Reading an antibody interface on molybdopterin synthase

A tryptophan on a strand, with a loop tyrosine and a helical leucine nearby, marks this site on the molybdopterin synthase catalytic subunit from Campylobacterales. The binder is an antibody Fv. All structures and outcomes here are computed predictions, untested by experiment.

Target sequence: MLKIIQGALDTRELLKAYQEEACAKNFGAFCVFVGIVRKEDNIQGLSFDIYEALLKTWFEKWHHKAKDLGVVLKMAHSLGDVLIGQSSFLCVSMGKNRKNALELYENFIEDFKHNAPIWKYDLIHNKRIYAKERSHPLKGSGLLA

Starting design: VH: QVQLQESGPGLVKPSETLSLTCTVSGFSLSRIYVHWVRQAPGKGLEWLGVINTGGFTAYNTPFTSRLTISVDTSKNQFSLKLSSVTAADTAVYYCARPDPPALRHWGQGTLVTVSS VL: EIVLTQSPDFQSVTPKEKVTITCRASQSVSNSLHWYQQKPDQSPKLLIKHASILVSGIPSRFSGSGSGTDFTLTINSLEAEDAATYYCQQTEELPTTFGQGTKLEIK

Predicted starting complex, target first:
């Protein structure tokens, strides 16, 4: 399940719900990744734009791939402003055992970082400024702004 | 400042493969999405599909068996191939980039005529 | 697939008048509805995004309203250069779809 949430995530509430689901399914492994907005330069935080229909389609392909392996993927991402110290991204990979839950975990996070239709901006003095130096260039791409 | 330009042959014979290239220039975000949209003469706009620089694709359902969209990141080029064309595939073909999710930047379009 | 139906298909209009164009979606698209202008032999030009947000560089006589299934594009004081075909587009779900178009001509 994919959630798009206006503003910062409540990661404690989300993780509680996801762990309850894992327990109900008798899953033995639960892998978590949390993205936290760090203090850098003079930014107030980050701001995100999302192409929601594409993000849903992208996540559904991963969700289906995970289901074929007996893995349940969960993801939440912030839309709009997220301040320093708050969380903008949460994903969970859960499965029967450790090997099962870890099988897709790293590849999913790497694909999210490079291919999810989410745009990141610095917040400085309540203005959104493109985060060129903090954006990861795609390997072999010359199309950074 | 972002510019897109379509190129390819203007005439394609029935049953052959239509091939187009979209060249993208200018500064842009790290996640580049290019959409393909076509417009038959005198008709409305029809979305064909989308690709990003990482190779993720999504296609409009009627085209899933005939359409391939690809990217060459070393050349900043996006390609469209539509196989087994008929006269119904005659259209102006556009590539476009979103100001997410709306399509902010469009190429000039290229007319492809499918004729014997 | 979400079908967008525009009304009217064609309208002959007088300069300086107010013009309204509607777009009706077959199911809710929330505010994921965008408006384009297309002049003959030109590419579509984005006017309004997210139902009501005017794109930078577009004249303020253009405005958009609506949510859910019913949307309106308004031109408050039509100018001769506004003669064009107008399209709505939904991006709530894939495949993204366009309305059939509304052609405006000057009397």
């Amino acid at each position: 399940m994919l959630k798009i949430i206006q503003g910062a995530l409540d990661t404690r509430e989300l993780l509680k719900a996801y762990q309850e689901e894992a327990c109900a399914k008798n899953f033995g492994a639960f892998c978590v990744f949390v993205g936290i907005v760090r203090k850098e330069d003079n930014i107030q935080g980050l701001s995100f734009d999302i192409y929601e229909a594409l993000l849903k389609t992208w996540f559904e392909k991963w969700h289906h791939k995970a289901k074929d392996l007996g893995v349940v993927l969960k993801m939440a991402h912030s839309l709009g402003d997220v301040l320093i110290g708050q969380s903008s991204f949460l994903c969970v990979s859960m499965g029967k055992n450790r090997k099962n839950a870890l099988e897709l975990y790293e590849n999913f996070i790497e694909d999210f970082k490079h291919n999810a239709p989410i745009w990141k901006y610095d917040l400085i003095h309540n203005k959104r400024i493109y985060a060129k130096e903090r954006s990861h260039p795609l390997k072999g791409s010359g199309l950074l702004a | 400042q972002v510019q897109l330009q379509e190129s390819g042959p203007g005439l394609v014979k029935p049953s052959e493969t239509l091939s187009l290239t979209c060249t993208v220039s200018g500064f842009s975000l790290s996640r580049i999405y290019v959409h393909w949209v076509r417009q038959a003469p005198g008709k409305g706009l029809e979305w064909l599909g989308v690709i990003n620089t990482g190779g993720f694709t999504a296609y409009n359902t009627p085209f899933t068996s005939r359409l391939t969209i690809s990217v060459d990141t070393s050349k900043n080029q996006f390609s469209l191939k539509l196989s087994s064309v008929t006269a119904a595939d005659t259209a102006v073909y556009y590539c476009a980039r979103p100001d997410p999710p709306a399509l902010r930047h469009w190429g000039q379009g290229t007319l492809v005529t499918v004729s014997s | 697939e979400i079908v967008l139906t525009q009304s009217p298909d064609f309208q002959s209009v007088t300069p300086k008048e107010k013009v309204t164009i509607t777009c009706r979606a077959s199911q809710s698209v929330s505010n994921s509805l965008h408006w384009y202008q297309q002049k003959p032999d030109q590419s579509p030009k984005l006017l309004i995004k997210h139902a009501s947000i005017l794109v930078s560089g577009i004249p303020s006589r253009f405005s958009g309203s609506g949510s859910g299934t019913d949307f309106t594009l308004t031109i408050n004081s039509l100018e001769a250069e506004d003669a064009a075909t107008y399209y709505c587009q939904q991006t709530e779900e894939l495949p993204t779809t366009f309305g059939q178009g509304t052609k405006l001509e000057i009397k």

Numbering runs sequentially along each chain. Binder residues are marked VH or VL, and unmarked residues belong to the target.

What does VL L94S, in CDR-L3, do to target engagement?

Prediction: probably weaker engagement. VL Leu94 rests against Ala53, Leu54 and Thr57 on a target helix, and the mutant has no reliably modelled pose. A small polar serine presumably covers this largely nonpolar patch poorly. The starting design stays.

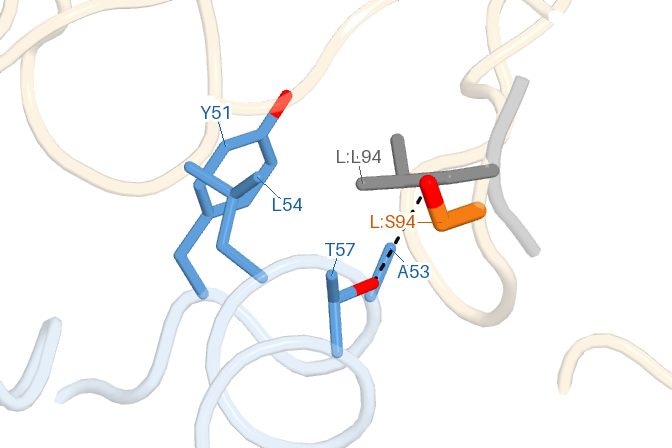
VL L94S beside Ala53, Leu54 and Thr57, with the old side chain gray, the new one orange and target residues blue. Only one of the repeated predictions is pictured each time, with dashes for its possible hydrogen bonds; only those that persist from model to model count as bonds in the text.

If the CDR-H1 mutant VH S28I were built, would it beat the starting design at binding?

Prediction: probably not; they would be about even. Neither side chain keeps a steady hold on the target. Nearby VH Ser30 picks up a contact with Tyr130, to no clear benefit, and the edit is set aside.

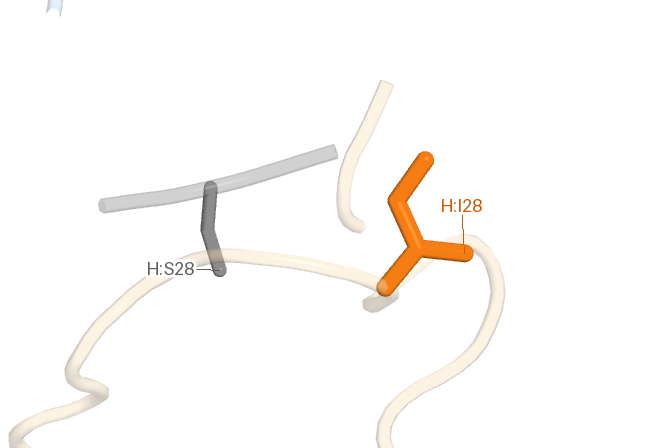
VH S28I, with the old binder overlaid on the new pose and no target residue near enough to draw.

Is VH S30Y + R31L + P100W with VL L94S a gain, a loss or neutral for binding?

Prediction: a large loss. VH Arg31 hydrogen-bonds to the backbone of Lys113, Ala116 and Ile118, which a leucine side chain cannot do. VH Pro100 lies against Trp119, while VH Ser30 only grazes the target. The mutant cannot be placed with confidence and includes the already unfavorable VL L94S, so the blame cannot be apportioned. No edit is kept.

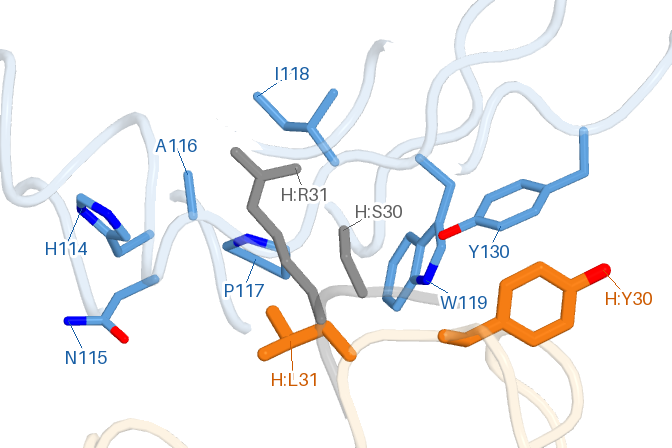
VH S30Y + R31L near Ala116, Ile118, Trp119 and Tyr130.

How does VH Y33F, in CDR-H1, affect engagement?

Prediction: probably far stronger engagement. VH Tyr33 sits against Leu54, Pro117 and Trp119 and hydrogen-bonds to the Asn115 backbone. Phenylalanine keeps the packing and gives up the bond. One inference is that burying the hydroxyl in this hydrophobic pocket costs more than its bond repays. This mutant becomes the best design so far.

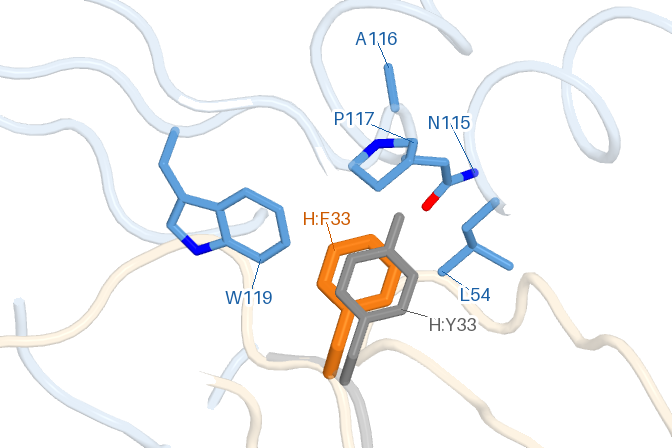
VH Y33F among Leu54, Asn115, Pro117 and Trp119.

Would VH F27V + N52R + F56A + A58H bind better than the best design so far?

Prediction: probably not; it would fall far short. In CDR-H2, VH Asn52 hydrogen-bonds to Asn115, and VH Phe56 covers Leu54, Trp58, Lys61 and Asn115. The other two positions touch only lightly. No dependable pose emerges, plausibly because the ring is gone and arginine is too long to replace asparagine, though neither edit is isolated. All four are dropped.

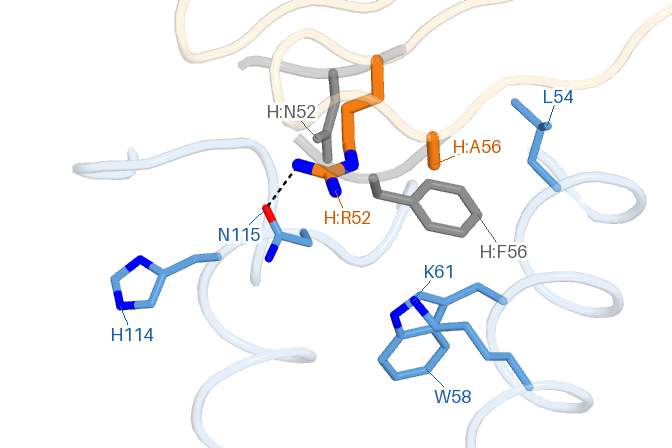
VH N52R + F56A near Leu54, Trp58, Lys61 and Asn115.

Would you label VH R31Y a gain, a loss or neutral?

Prediction: a loss. The arginine's bonds to the target backbone disappear, and tyrosine merely brushes His114. The pose shifts, and VH Asn52 no longer packs against Asn115. A rigid phenol seems a poor substitute for a flexible donor that can reach backbone carbonyls. Arginine stays.

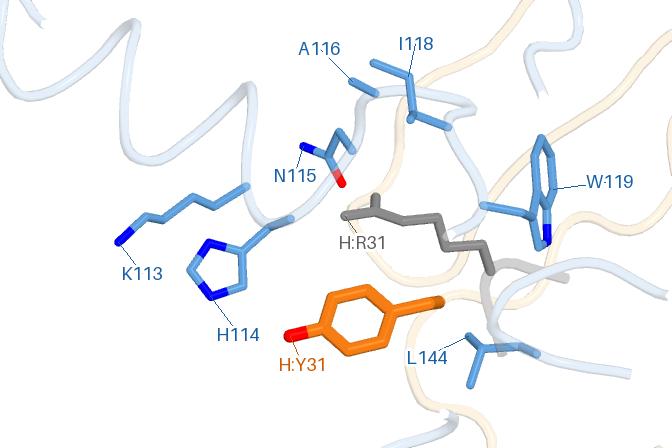
VH R31Y near Lys113, His114, Ala116 and Ile118.

What follows for engagement from VH R31H + H35W, both in CDR-H1?

Prediction: probably stronger engagement. Of the arginine's backbone partners, VH His31 retains Ile118, and it also meets Gly140 and Ser141. VH Trp35 lies against Tyr51 as the histidine did, and VH Pro98 gains contact with Trp119. The broader ring may offset the lost bonds, but the two effects cannot be separated. Both edits carry forward.

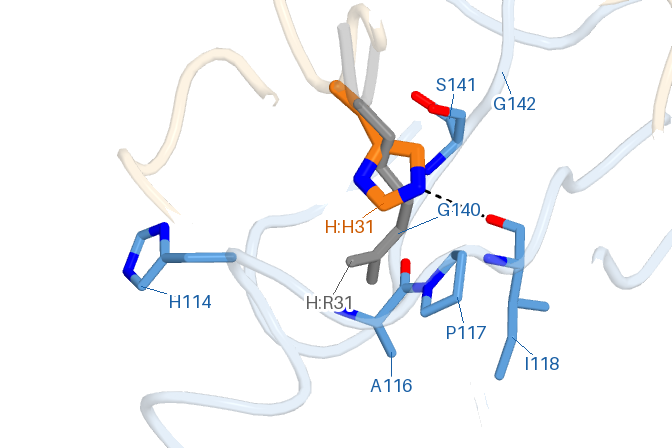
VH R31H near Ala116, Ile118, Gly140 and Ser141.

If VH I32L + P100V were built, would it outdo the best design so far?

Prediction: most likely, yes. In CDR-H3, VH Pro100 rests on Trp119, whereas valine also reaches Asp49, Ile50 and Tyr51, although VH Pro98 loses its Trp119 contact. VH position 32 has no steady contact before or after. The valine's wider coverage is a plausible cause, but an indirect effect of the leucine is possible. Both edits are kept.

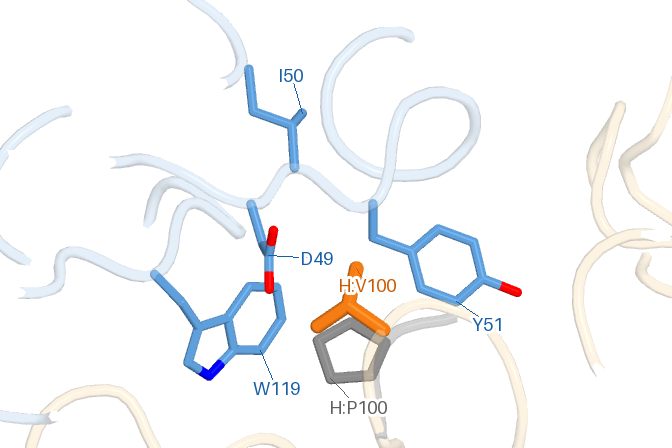
VH P100V beside Asp49, Ile50, Tyr51 and Trp119.

Does VH G26D + L29W + V100R with VL T91Y count as a gain, a loss or neutral?

Prediction: a large loss. VH Arg100 keeps only Trp119 among the valine's partners. VL Tyr91 still meets Tyr51, VH Trp29 skims Pro137, and VH Asp26 makes no lasting contact. The pose shifts: VH Phe56 gains Thr57, but VH Phe33 loses Trp119, VH Val50 loses Leu54, and VH Asn52 loses its bond to Asn115. The added bulk may push the binder out of register. The mutant is discarded.

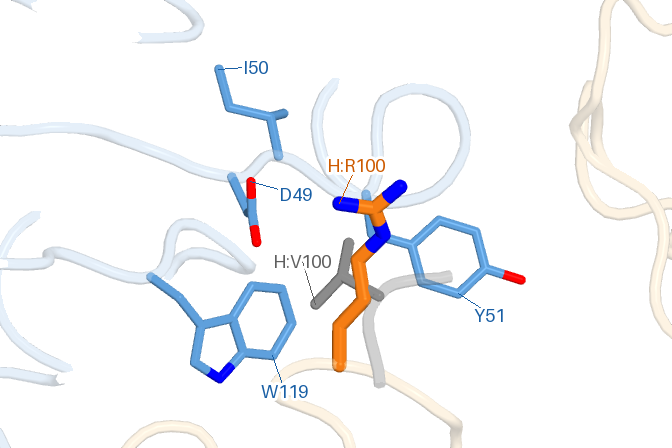
VH V100R beside Asp49, Ile50, Tyr51 and Trp119.

What happens to engagement with VH F33Q + V100I + P101L and VL E92W?

Prediction: probably far weaker engagement. Polar glutamine replaces the ring lying among Leu54, Pro117 and Trp119, while VH Val100 and VH Pro101, both against Tyr51, grow larger. VL Glu92 has only a glancing contact with Ala53 to lose. Disturbed hydrophobic packing is a reasonable guess, but there is no trustworthy pose to confirm it. Nothing carries forward.

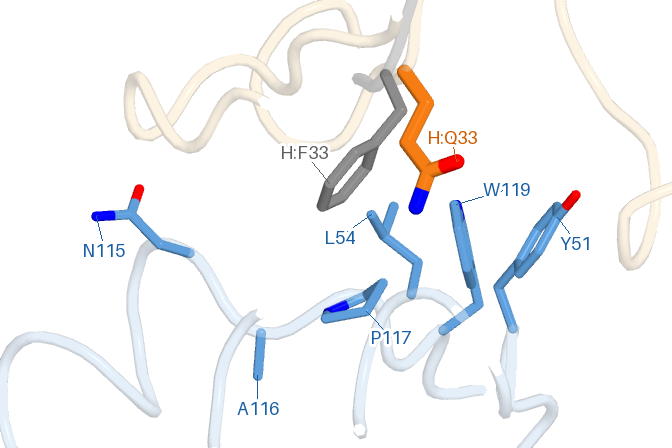
VH F33Q, overlaid on the earlier design's pose, near Leu54, Pro117 and Trp119.

Would VH S30Q + F33I bind better than the best design so far?

Prediction: probably not; it would fall far behind. VH Ser30 scarcely reaches His136, whereas VH Phe33 occupies the hydrophobic pocket, and the mutant's pose is uncertain. Branched isoleucine may fail to match a flat ring's fit, though the glutamine could contribute too. Both edits are dropped.

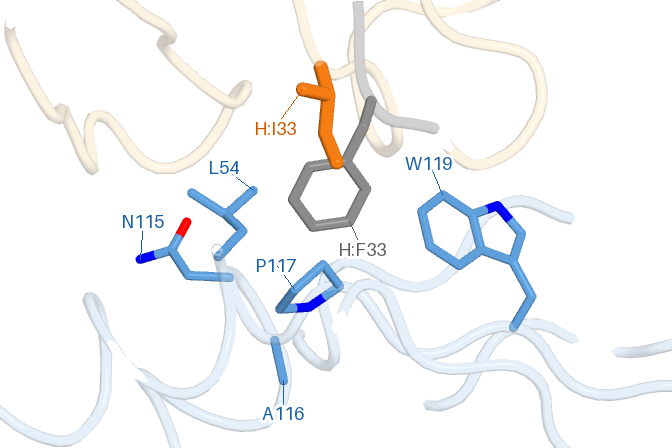
VH F33I among Leu54, Pro117 and Trp119.

Is VH N52S + G54Q + F56L with VL T91A a gain, a loss or neutral?

Prediction: a large loss. VH Asn52, VH Phe56 and, faintly, VH Gly54 all meet Asn115, while VL Thr91 rests on Tyr51. The mutant finds no convincing pose. Trimming the amide and the ring may undo the fit around Asn115, but no single edit can be blamed. The best design so far stands.

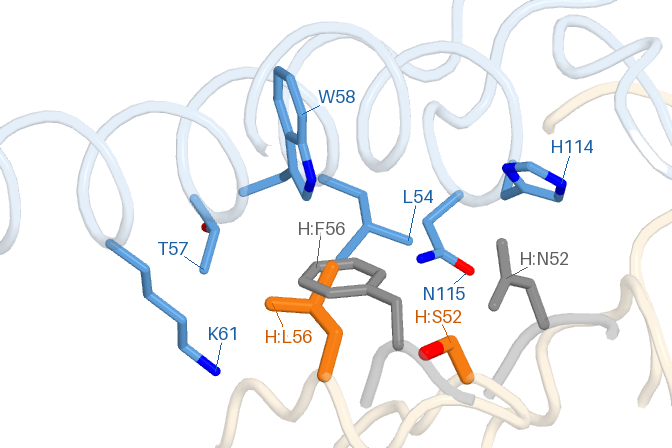
VH N52S + F56L near Leu54, Trp58, Lys61 and Asn115.

How does engagement respond to VH S28I + H31R + W35H + P98M?

Prediction: probably stronger engagement. By now VH His31 only brushes the target. The restored arginine bonds to the backbone of Lys113, Ala116, Ile118 and Ala145, and its own backbone bonds to Trp119 and Tyr130. VH Ile28 reaches Leu143 and VH Met98 lies against Tyr51 and Trp119, where their predecessors had no steady contact. VH Ser30 also gains Tyr130. VH His35 hardly meets Tyr51, so the flexible methionine may take over the tryptophan's packing. Credit belongs to the set, since VH S28I alone was about neutral earlier. All four are kept.

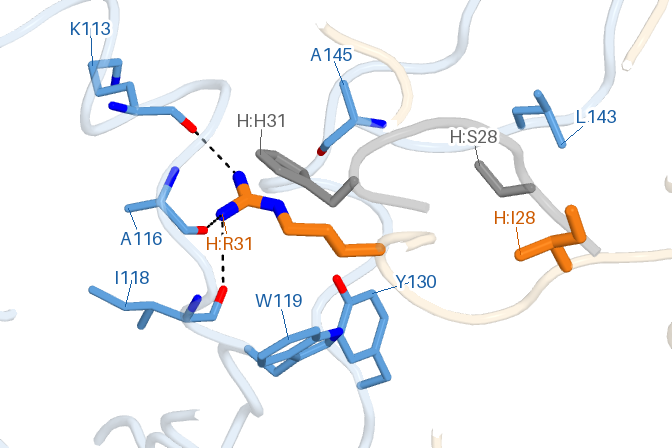
VH S28I + H31R, with the old binder overlaid on the new pose, near Lys113, Ala116, Ile118, Leu143 and Ala145.

If VH S30W + F56E were built, would it beat the best design so far?

Prediction: probably not; it would fall far short. VH Trp30 keeps Tyr130 and adds Trp119. VH Glu56, however, abandons Leu54, Trp58 and Lys61, retains only Asn115, and brings its negative charge close to Asp111. VH Asn52 also loses its bond to Asn115. Lost packing and repulsion are likely causes, although the glutamate is not tested alone. Neither edit is kept.

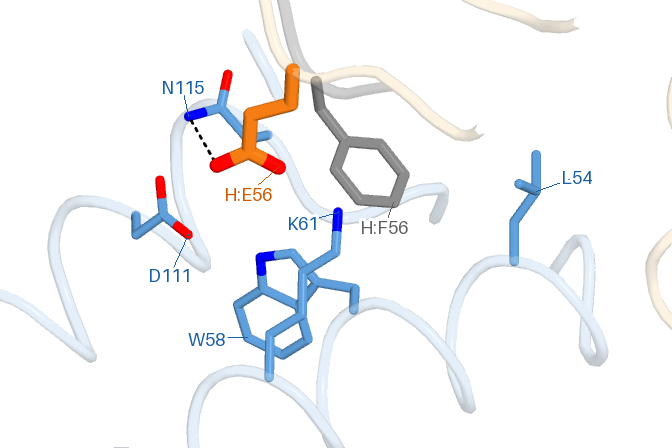
VH F56E near Leu54, Trp58, Lys61, Asp111 and Asn115.

The best design overall carries VH S28I + I32L + Y33F + P98M + P100V. It is predicted to bind far better than the start, with a confidently modelled interface.

Final design: VH: QVQLQESGPGLVKPSETLSLTCTVSGFILSRLFVHWVRQAPGKGLEWLGVINTGGFTAYNTPFTSRLTISVDTSKNQFSLKLSSVTAADTAVYYCARMDVPALRHWGQGTLVTVSS VL: EIVLTQSPDFQSVTPKEKVTITCRASQSVSNSLHWYQQKPDQSPKLLIKHASILVSGIPSRFSGSGSGTDFTLTINSLEAEDAATYYCQQTEELPTTFGQGTKLEIK

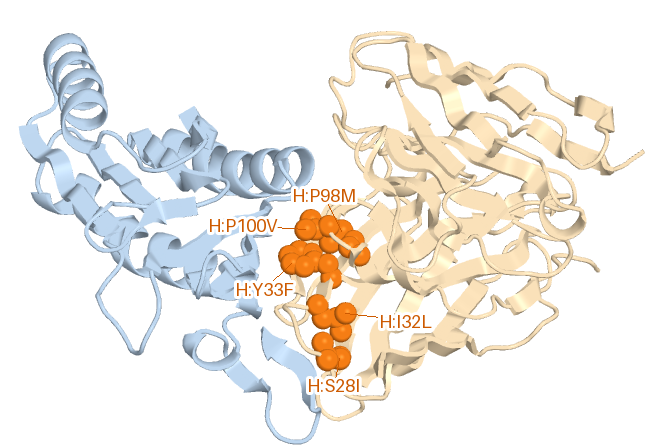
The whole final complex, with the target pale blue, the binder pale orange and side chains that differ from the start as orange spheres.

The predictions favor a binder that covers the target's hydrophobic patches with closely fitting side chains. That means phenylalanine at VH 33 for Leu54, Pro117 and Trp119, another at VH 56 for Leu54, Trp58 and Lys61, and leucine at VL 94 on the same helix. Around Tyr51 and Trp119, they favor moderately sized nonpolar residues such as VH Met98 and VH Val100, with VH Pro101 and VL Thr91 also on Tyr51. At the edge, VH Ile28 and VH Leu32 meet Leu143.

The favored polar contacts come from VH Asn52 to Asn115 and from VH Arg31 to the target backbone, with histidine workable at VH 31 in one combination. The single edits argue against tyrosine at VH 31 or VH 33 and serine at VL 94. Less directly, the combined edits argue against removing either interface phenylalanine at VH 33 or VH 56, crowding the Tyr51 patch at VH 100 and VL 91, or placing a negative charge beside Asp111.